Biochemist: The target is a RinA family phage transcriptional activator from Carnobacteriaceae, possibly just one domain of it.

Target sequence: MEYNFKELEKMLAKYKWYLKESKLIELAIRNPMREVDENIGGGKSSNQHVDESTLRTLIKLDEDETLNKYLSIGFAIEKTYAELPQYLQEAMTEFYINRHGTYRGHAKRVSAKLNIDVSTLYRWREKIVNSFYNNLKENK

Starting minibinder: SSISDLRNLIDQLRNALMALLDKLSSSSGGPFGFFAIFYQIRQLLRALRKAQRELAKAEKEEKEKSS

Folding the sequences together gives this model.
Amino acid sequence: MEYNFKELEKMLAKYKWYLKESKLIELAIRNPMREVDENIGGGKSSNQHVDESTLRTLIKLDEDETLNKYLSIGFAIEKTYAELPQYLQEAMTEFYINRHGTYRGHAKRVSAKLNIDVSTLYRWREKIVNSFYNNLKENK
Amino acid sequence: SSISDLRNLIDQLRNALMALLDKLSSSSGGPFGFFAIFYQIRQLLRALRKAQRELAKAEKEEKEKSS
Repeated sequence: MEYNFKELEKMLAKYKWYLKESKLIELAIRNPMREVDENIGGGKSSNQHVDESTLRTLIKLDEDETLNKYLSIGFAIEKTYAELPQYLQEAMTEFYINRHGTYRGHAKRVSAKLNIDVSTLYRWREKIVNSFYNNLKENK
Repeated sequence: SSISDLRNLIDQLRNALMALLDKLSSSSGGPFGFFAIFYQIRQLLRALRKAQRELAKAEKEEKEKSS
């Protein structure tokens, strides 16, 4: 199923949420103390045995389906940002990444902050979303 | 030698992977760095596992030649 424009905008606006959730999953897999009665941190080995424990942890991260989904989306967002010209990077940050307040009037507030009209902001949003969609398809 | 090259590659991949893990655990990646670092970690992990399989094959073949 292809994503429509509205769905892609929601994904972009959730970047910080994907980041937070991915860090929580990563920490839970790296430190499974909550799943084990005893402290799993016992057995801090020297670097030689850390490699086997580290490798097992990385394989678990690579196998986690939820983290893989968030990685695909989050990487596409980051790649989009890095590829965009500076004026679109600023618009992406203000409109999607650092959203503040209610969605009502959001486009007016951001267009005013960027010193552009709302129709120009909409065209810039389309460029950002199209770039994100292309990067998201490349990840899959 | 092919075995020596593979062992050197594996050592290099392990060192790079540990460095990226340190980056991921710290805040050095910034707000737009986490997923890029994590993606690189996964690519290095997959390359490491491939190199380890190739080394095992090369070692098995060498053992069969010597006996």

Structural biologist: Every structure and every effect on binding here is computed, not measured.

Biochemist: The first step is p.Leu17Ala/p.Ser25Asn/p.Phe35Leu in the binder. Leu17 touches target Leu58, Ser25 hydrogen-bonds to target Arg30, and Phe35 sits among target Tyr15, Tyr18, Leu19, Ser22, Leu71, Gly74, Phe75 and Glu78.

Structural biologist: This is expected to hurt badly. No reliable binding arrangement emerges. Losing the well-enclosed ring may be responsible, though the three effects cannot be separated.

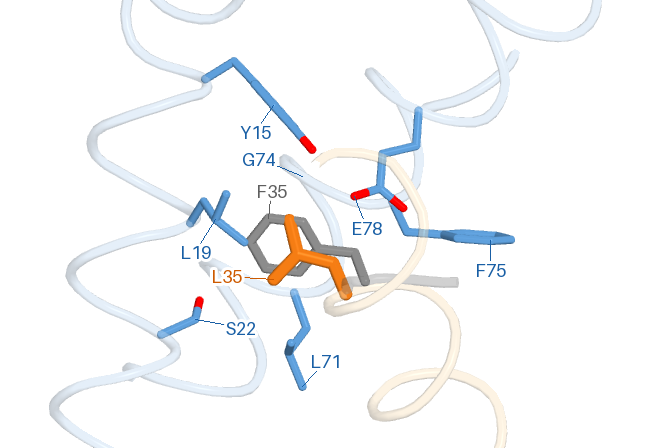
Binder p.Phe35Leu near target Tyr15, Leu19 and Phe75, with the old side chain gray, the new orange and target residues blue. Throughout, dashed lines are the polar contacts of just the one model drawn; only those that persist from model to model count as bonds in the text.

Biochemist: What about p.Arg14Lys/p.Ile41Val, one on each helix? Arg14 has no lasting contact, and Ile41 meets target Leu58.

Structural biologist: Predicted binding hardly moves. Lys14 grazes target His49 and Val50, and Val41 still reaches Leu58. The starting design remains the current lead.

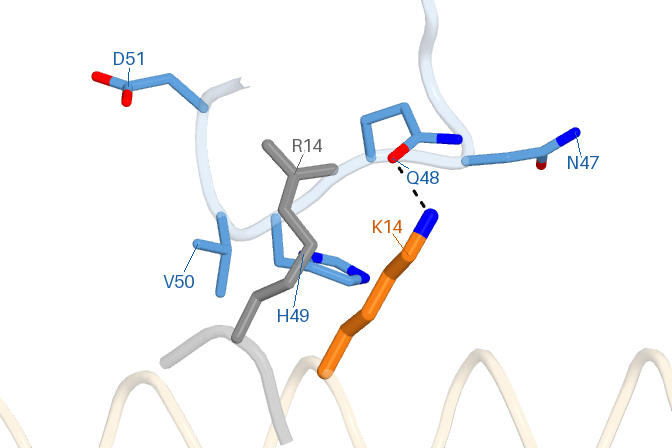
Binder p.Arg14Lys near target His49 and Val50.

Biochemist: Next is p.Asp11Ser/p.Asn15Arg/p.Tyr39His. Of these, only Tyr39 has steady partners, target Leu71 and Phe75.

Structural biologist: The trio is expected to help and becomes the current lead. Ser11 hydrogen-bonds to target His49, Arg15 lies against it, and His39 keeps Phe75. The first helix's new hold on that target loop may explain the gain.

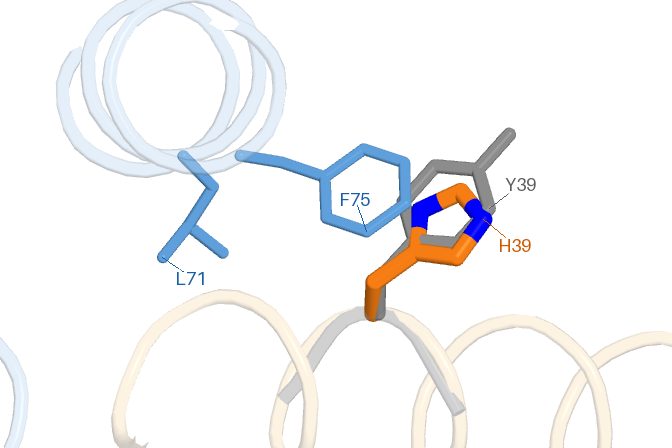
Binder p.Tyr39His with target Leu71 and Phe75.

Biochemist: And p.Met18Asn/p.Phe32Lys? Met18 touches target His49, while Phe32, in the binder's loop, contacts target Tyr15, Glu78, Tyr81 and Ile97.

Structural biologist: Little change is expected. Asn18 hydrogen-bonds to the backbone of target Ser45 and Gln48, while Lys32 only brushes Glu78. Either gain offsets loss, or the ring at 32 matters little.

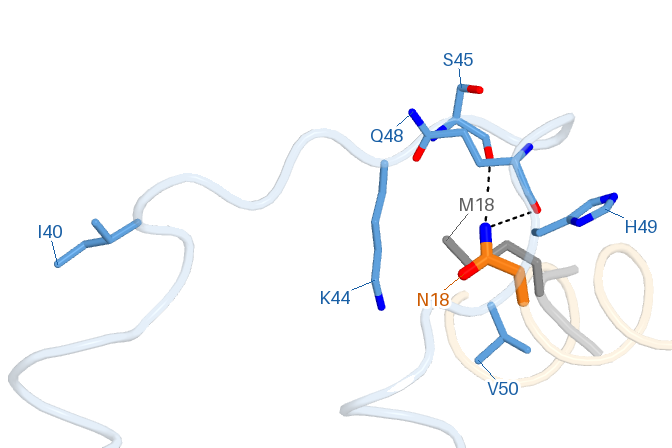
Binder p.Met18Asn near target Ser45, Gln48 and His49.

Biochemist: With p.Phe35Tyr/p.Phe38Ala, the enclosed ring gains a hydroxyl and the second helix loses a ring that touches target Leu61, Leu67 and Leu71.

Structural biologist: The prediction stays level. Tyr35 occupies the same pocket, hydrogen-bonding to target Ser22 and the backbone of Tyr18 and Leu19. Ala38 scarcely reaches Leu71, so bulk there may be optional.

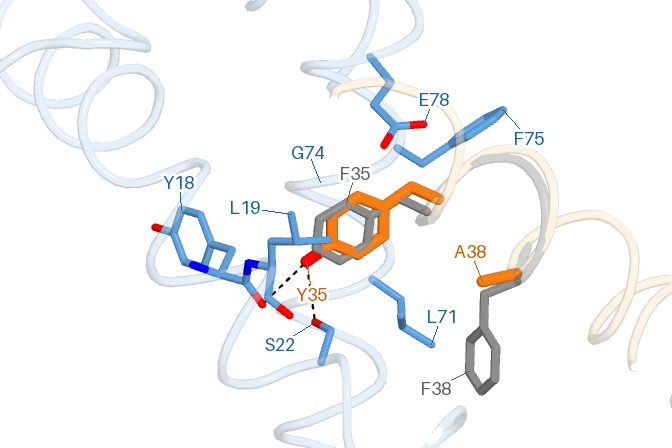
Binder p.Phe35Tyr/p.Phe38Ala with target Leu19, Ser22 and Leu71.

Biochemist: How about p.Phe35Tyr/p.Ile41Gln? Ile41 now only skims target Leu58.

Structural biologist: Again, no real difference is expected. Gln41 rests on Leu58 and Tyr35 makes the same hydrogen bonds, suggesting that the pocket tolerates a hydroxyl without rewarding it.

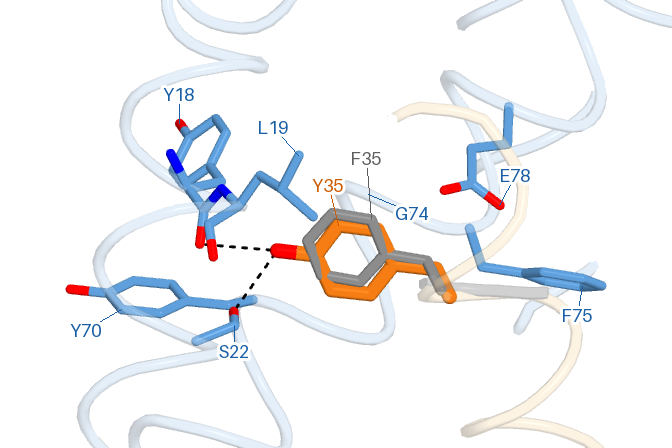
Binder p.Phe35Tyr with target Tyr18, Leu19 and Ser22.

Biochemist: Then p.Phe32Asn/p.Leu48Ile replaces the loop ring and a leucine that contacts target Leu55.

Structural biologist: Modelled binding is about the same. Neither new residue holds a contact, so both positions look dispensable. Binder Ser27 gains a backbone hydrogen bond to target Lys23, while Phe35 loses its bond to Glu78.

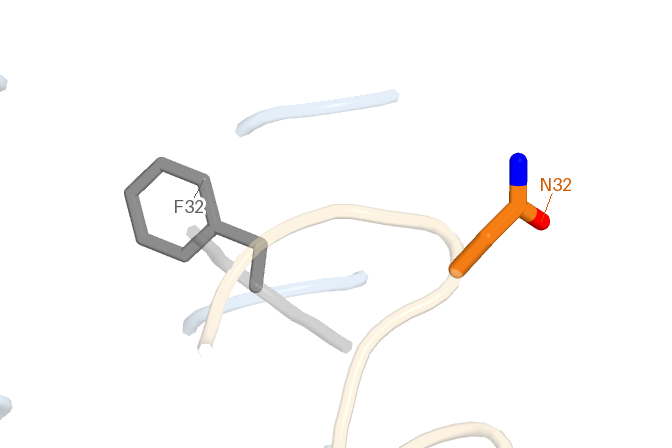
Binder p.Phe32Asn, with the old binder laid onto the new pose and no target residue close enough to draw.

Biochemist: What of p.Phe32Leu/p.Phe35Ile/p.Leu45Ile? Besides the two rings, it changes a leucine lying against target Leu58, Ile59 and Asp62.

Structural biologist: It is expected to hurt greatly. Ile45 keeps those partners and Leu32 retains only Glu78. Ile35 loses target Tyr15, Tyr18, Ser22 and Leu71, so an underfilled pocket is the likeliest cause.

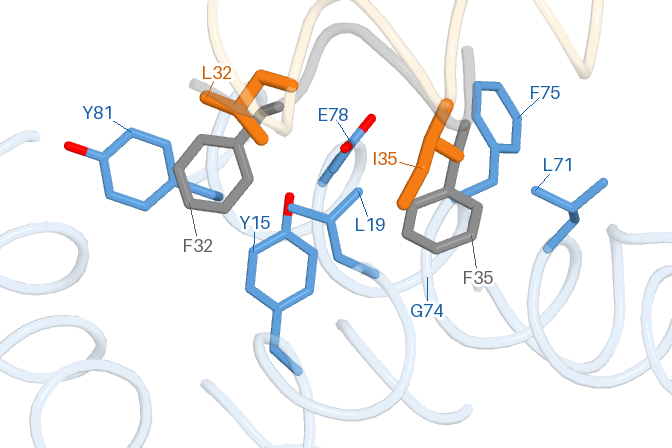
Binder p.Phe32Leu/p.Phe35Ile near target Tyr15, Phe75 and Glu78.

Biochemist: Consider p.Phe35His/p.Arg42Asp/p.Leu45Met. Between the pocket ring and Leu45, Arg42 forms a salt bridge with target Asp62 and a hydrogen bond with Asn68.

Structural biologist: Expect it to hurt severely. The binder finds no convincing placement. Histidine is smaller and more polar than phenylalanine, and Asp42 could repel Asp62, so either may contribute.

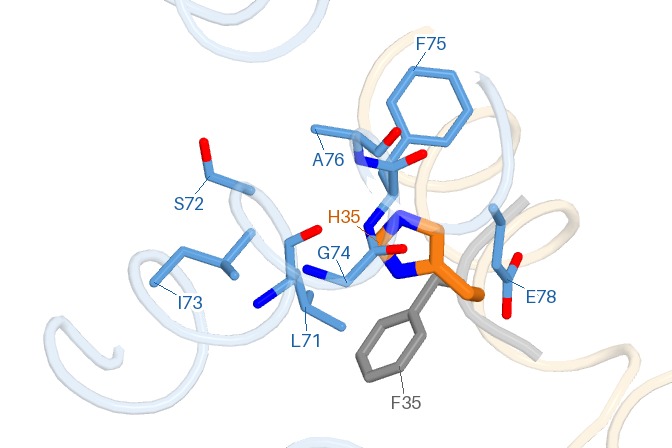
Binder p.Phe35His laid onto the earlier design's pose, near target Leu71, Phe75 and Glu78.

Biochemist: And p.Arg14His/p.Leu17Val/p.His39Met? In the current lead, Arg14 touches target His49, hydrogen-bonds to Val50's backbone and pairs with Glu52. Leu17 contacts target Val50 and Leu58, and His39 contacts Phe75.

Structural biologist: These are expected to hurt. Met39 keeps Phe75, but His14 touches only target Asp51 and Val17 hardly reaches Leu58. The shorter side chains probably loosen the first helix.

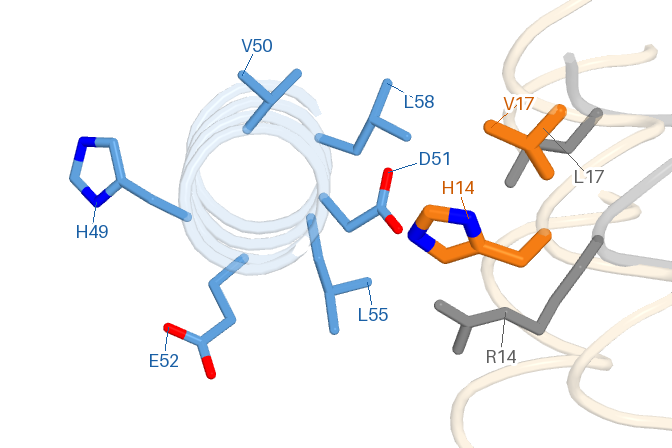
Binder p.Arg14His/p.Leu17Val near target Val50, Asp51 and Leu58.

Biochemist: Next, p.Arg42Val/p.Leu45Arg/p.Arg49His alters the residues facing target Asp62 and Leu58, plus Arg49, which rests on Ile59.

Structural biologist: This is expected to hurt a great deal. Arg45 forms its own salt bridge with Asp62, but Val42 loses Asn68 and neither Arg45 nor His49 of the binder holds target Ile59. Relocating the charge apparently cannot replace the original fit.

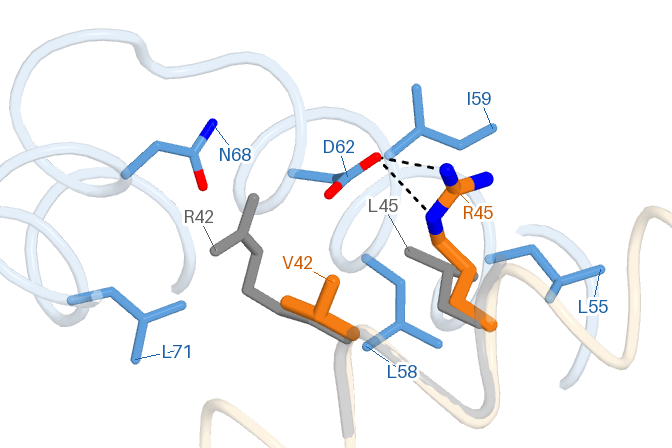
Binder p.Arg42Val/p.Leu45Arg near target Leu58, Asp62 and Asn68.

Biochemist: What does p.Phe32Ile/p.Phe34Lys/p.Ile41Leu do? Positions 32 and 41 change again, along with Phe34, which covers target Leu19 and Lys23.

Structural biologist: It is expected to hurt. Ile32 and Leu41 make no lasting contact, and Lys34 just skims Leu19 and Glu78. Since 32 and 41 tolerate other changes, suspicion falls on losing Phe34.

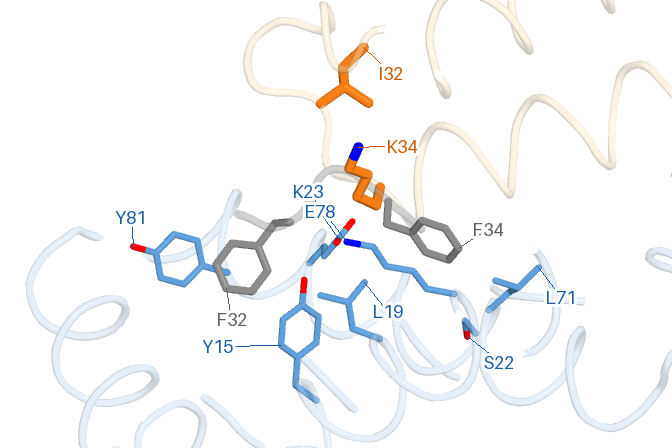
Binder p.Phe32Ile/p.Phe34Lys near target Leu19, Lys23 and Glu78.

Biochemist: And p.Phe32Glu/p.Gly33Lys/p.Phe34Val, where Gly33 lightly touches target Glu78?

Structural biologist: This too is expected to hurt. Val34 keeps Leu19 and Lys23, while Glu32 and Lys33 only graze the target. As in the previous step, binder Phe38 loses target Leu61. A ring at 34 may matter, but the contacts give no clear explanation.

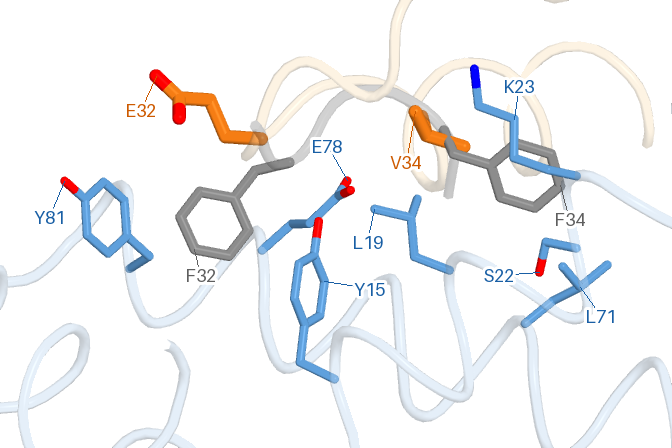
Binder p.Phe32Glu/p.Phe34Val near target Tyr15, Leu19 and Lys23.

Biochemist: Now p.Asn8Ala/p.Leu21Ile/p.Phe38Val. Asn8 has no steady partner, Leu21 touches target Leu58, and Phe38 meets target Leu61, Leu67 and Leu71.

Structural biologist: The combination is expected to help, and it takes over as the current lead. Ala8 stays free, Ile21 brushes target Ile29, Val50, Thr54 and Leu58, and Val38 keeps Leu71. Binder Ile41 settles onto Leu58, so the helices may seat better, though no single mutation can take credit.

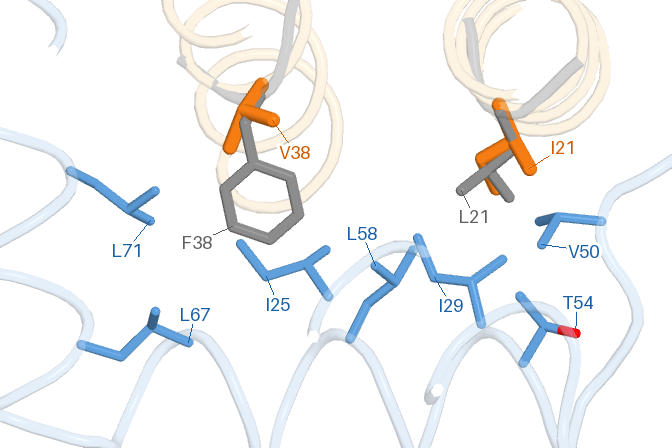
Binder p.Leu21Ile/p.Phe38Val near target Ile29, Leu58 and Leu71.

Biochemist: How does p.Arg14Lys/p.Phe32Leu fare? Arg14 holds target His49, Val50 and Glu52, and Phe32 has its original partners.

Structural biologist: It is expected to make little difference. Lys14 loses the Glu52 salt bridge but keeps His49 and the backbone bond to Val50, which may be what counts. Leu32 retains target Tyr15 and Tyr81.

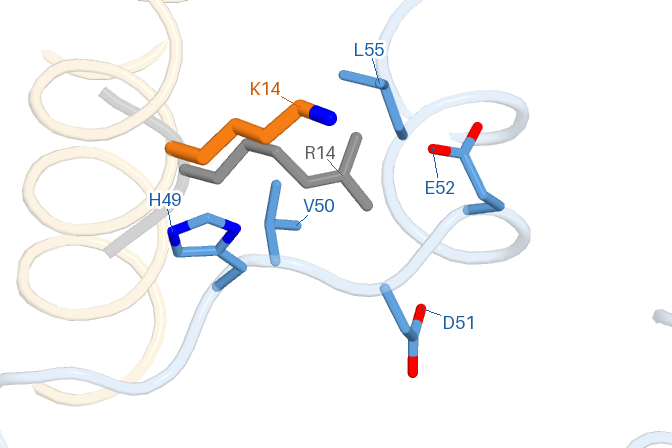
Binder p.Arg14Lys near target His49, Val50 and Glu52.

Biochemist: Then p.Arg15His/p.Pro31Leu/p.Leu48Trp. Arg15 contacts target Gln48 and His49, Pro31 skims target Tyr15, and Leu48 touches target Leu55.

Structural biologist: That set is expected to hurt. Leu31 engages target Tyr15 and Ile97, and Trp48 keeps Leu55. However, His15 loses contact, binder Ser11 and Arg14 release His49, and Arg14's backbone pairing with Val50 breaks. The weaker grip on that loop is the probable cost.

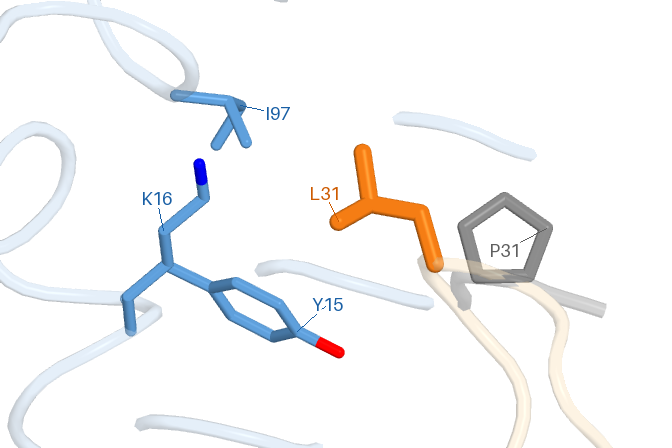
Binder p.Pro31Leu near target Tyr15 and Ile97.

Biochemist: What about p.Met18Gln/p.Ser25Phe? Met18 lies against target Gln48, His49 and Val50, while Ser25 now hardly reaches target Glu26 and Arg30.

Structural biologist: The pair is expected to help and becomes the current lead. Gln18 keeps the same partners, and Phe25 spreads over target Glu26, Ile29 and Arg30. That added nonpolar contact plausibly drives the gain, though the mutations come together.

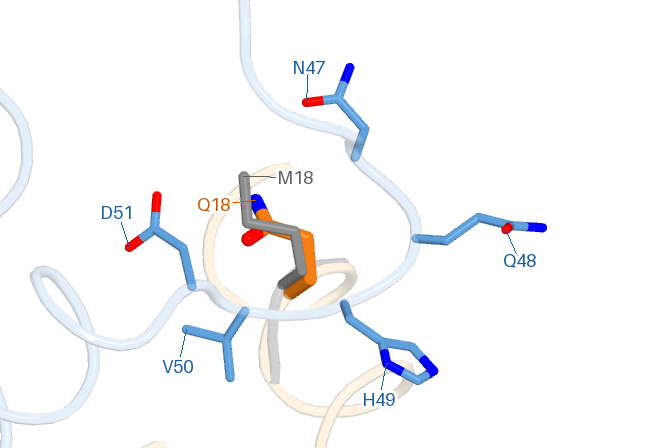
Binder p.Met18Gln with target Gln48, His49 and Val50.

Biochemist: And p.Arg14Lys/p.Phe32Leu on this background? Arg14's contacts are unchanged, but Phe32 touches only target Tyr81.

Structural biologist: Predicted binding holds steady. Lys14 keeps His49, Val50 and this time the Glu52 salt bridge, while Leu32 touches target Tyr15 and Tyr81. Lysine seems an adequate substitute, but the current lead stays.

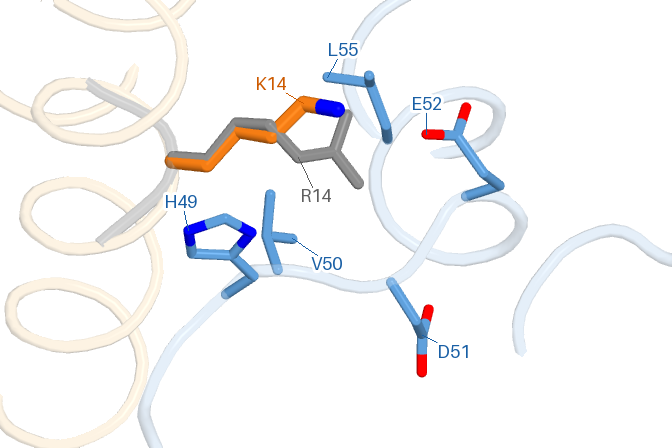
Binder p.Arg14Lys with target His49, Val50 and Glu52.

Biochemist: Which design comes out best overall?

Structural biologist: The one combining p.Asp11Ser/p.Asn15Arg/p.Tyr39His, p.Asn8Ala/p.Leu21Ile/p.Phe38Val and p.Met18Gln/p.Ser25Phe. It is predicted to bind far better than the start, with a confidently modelled interface.

Final sequence: SSISDLRALISQLRRALQALIDKLFSSSGGPFGFFAIVHQIRQLLRALRKAQRELAKAEKEEKEKSS

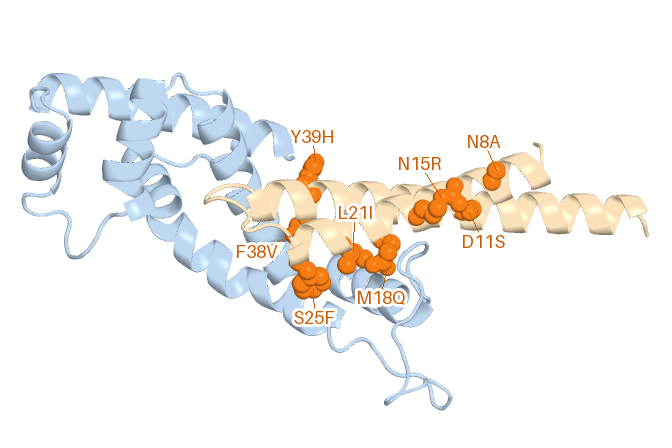
The final complex, with the target pale blue, the binder pale orange and side chains that differ from the start as orange spheres.

Biochemist: So what does this target want from a binder?

Structural biologist: On the second helix, the predictions favor phenylalanine or tyrosine at 35, filling the pocket lined by target Tyr15, Leu19, Leu71 and Phe75. They also favor Phe34 over target Leu19 and Lys23, Arg42 and Arg46 facing Asp62, and Leu45 against Leu58 and Ile59. Valine suffices at 38.

On the first helix, they favor Ser11, Arg15, Gln18 and a long, positive side chain at 14 along the target's Gln48 to Glu52 stretch, with Leu17 on Leu58 and Phe25 over Ile29. Binder positions 32, 41 and 48 look more forgiving.

Most of this is inferred from grouped mutations, but the predictions argue against shrinking the rings at 34 and 35, removing the charge at 42, or putting histidine at 14 or 15.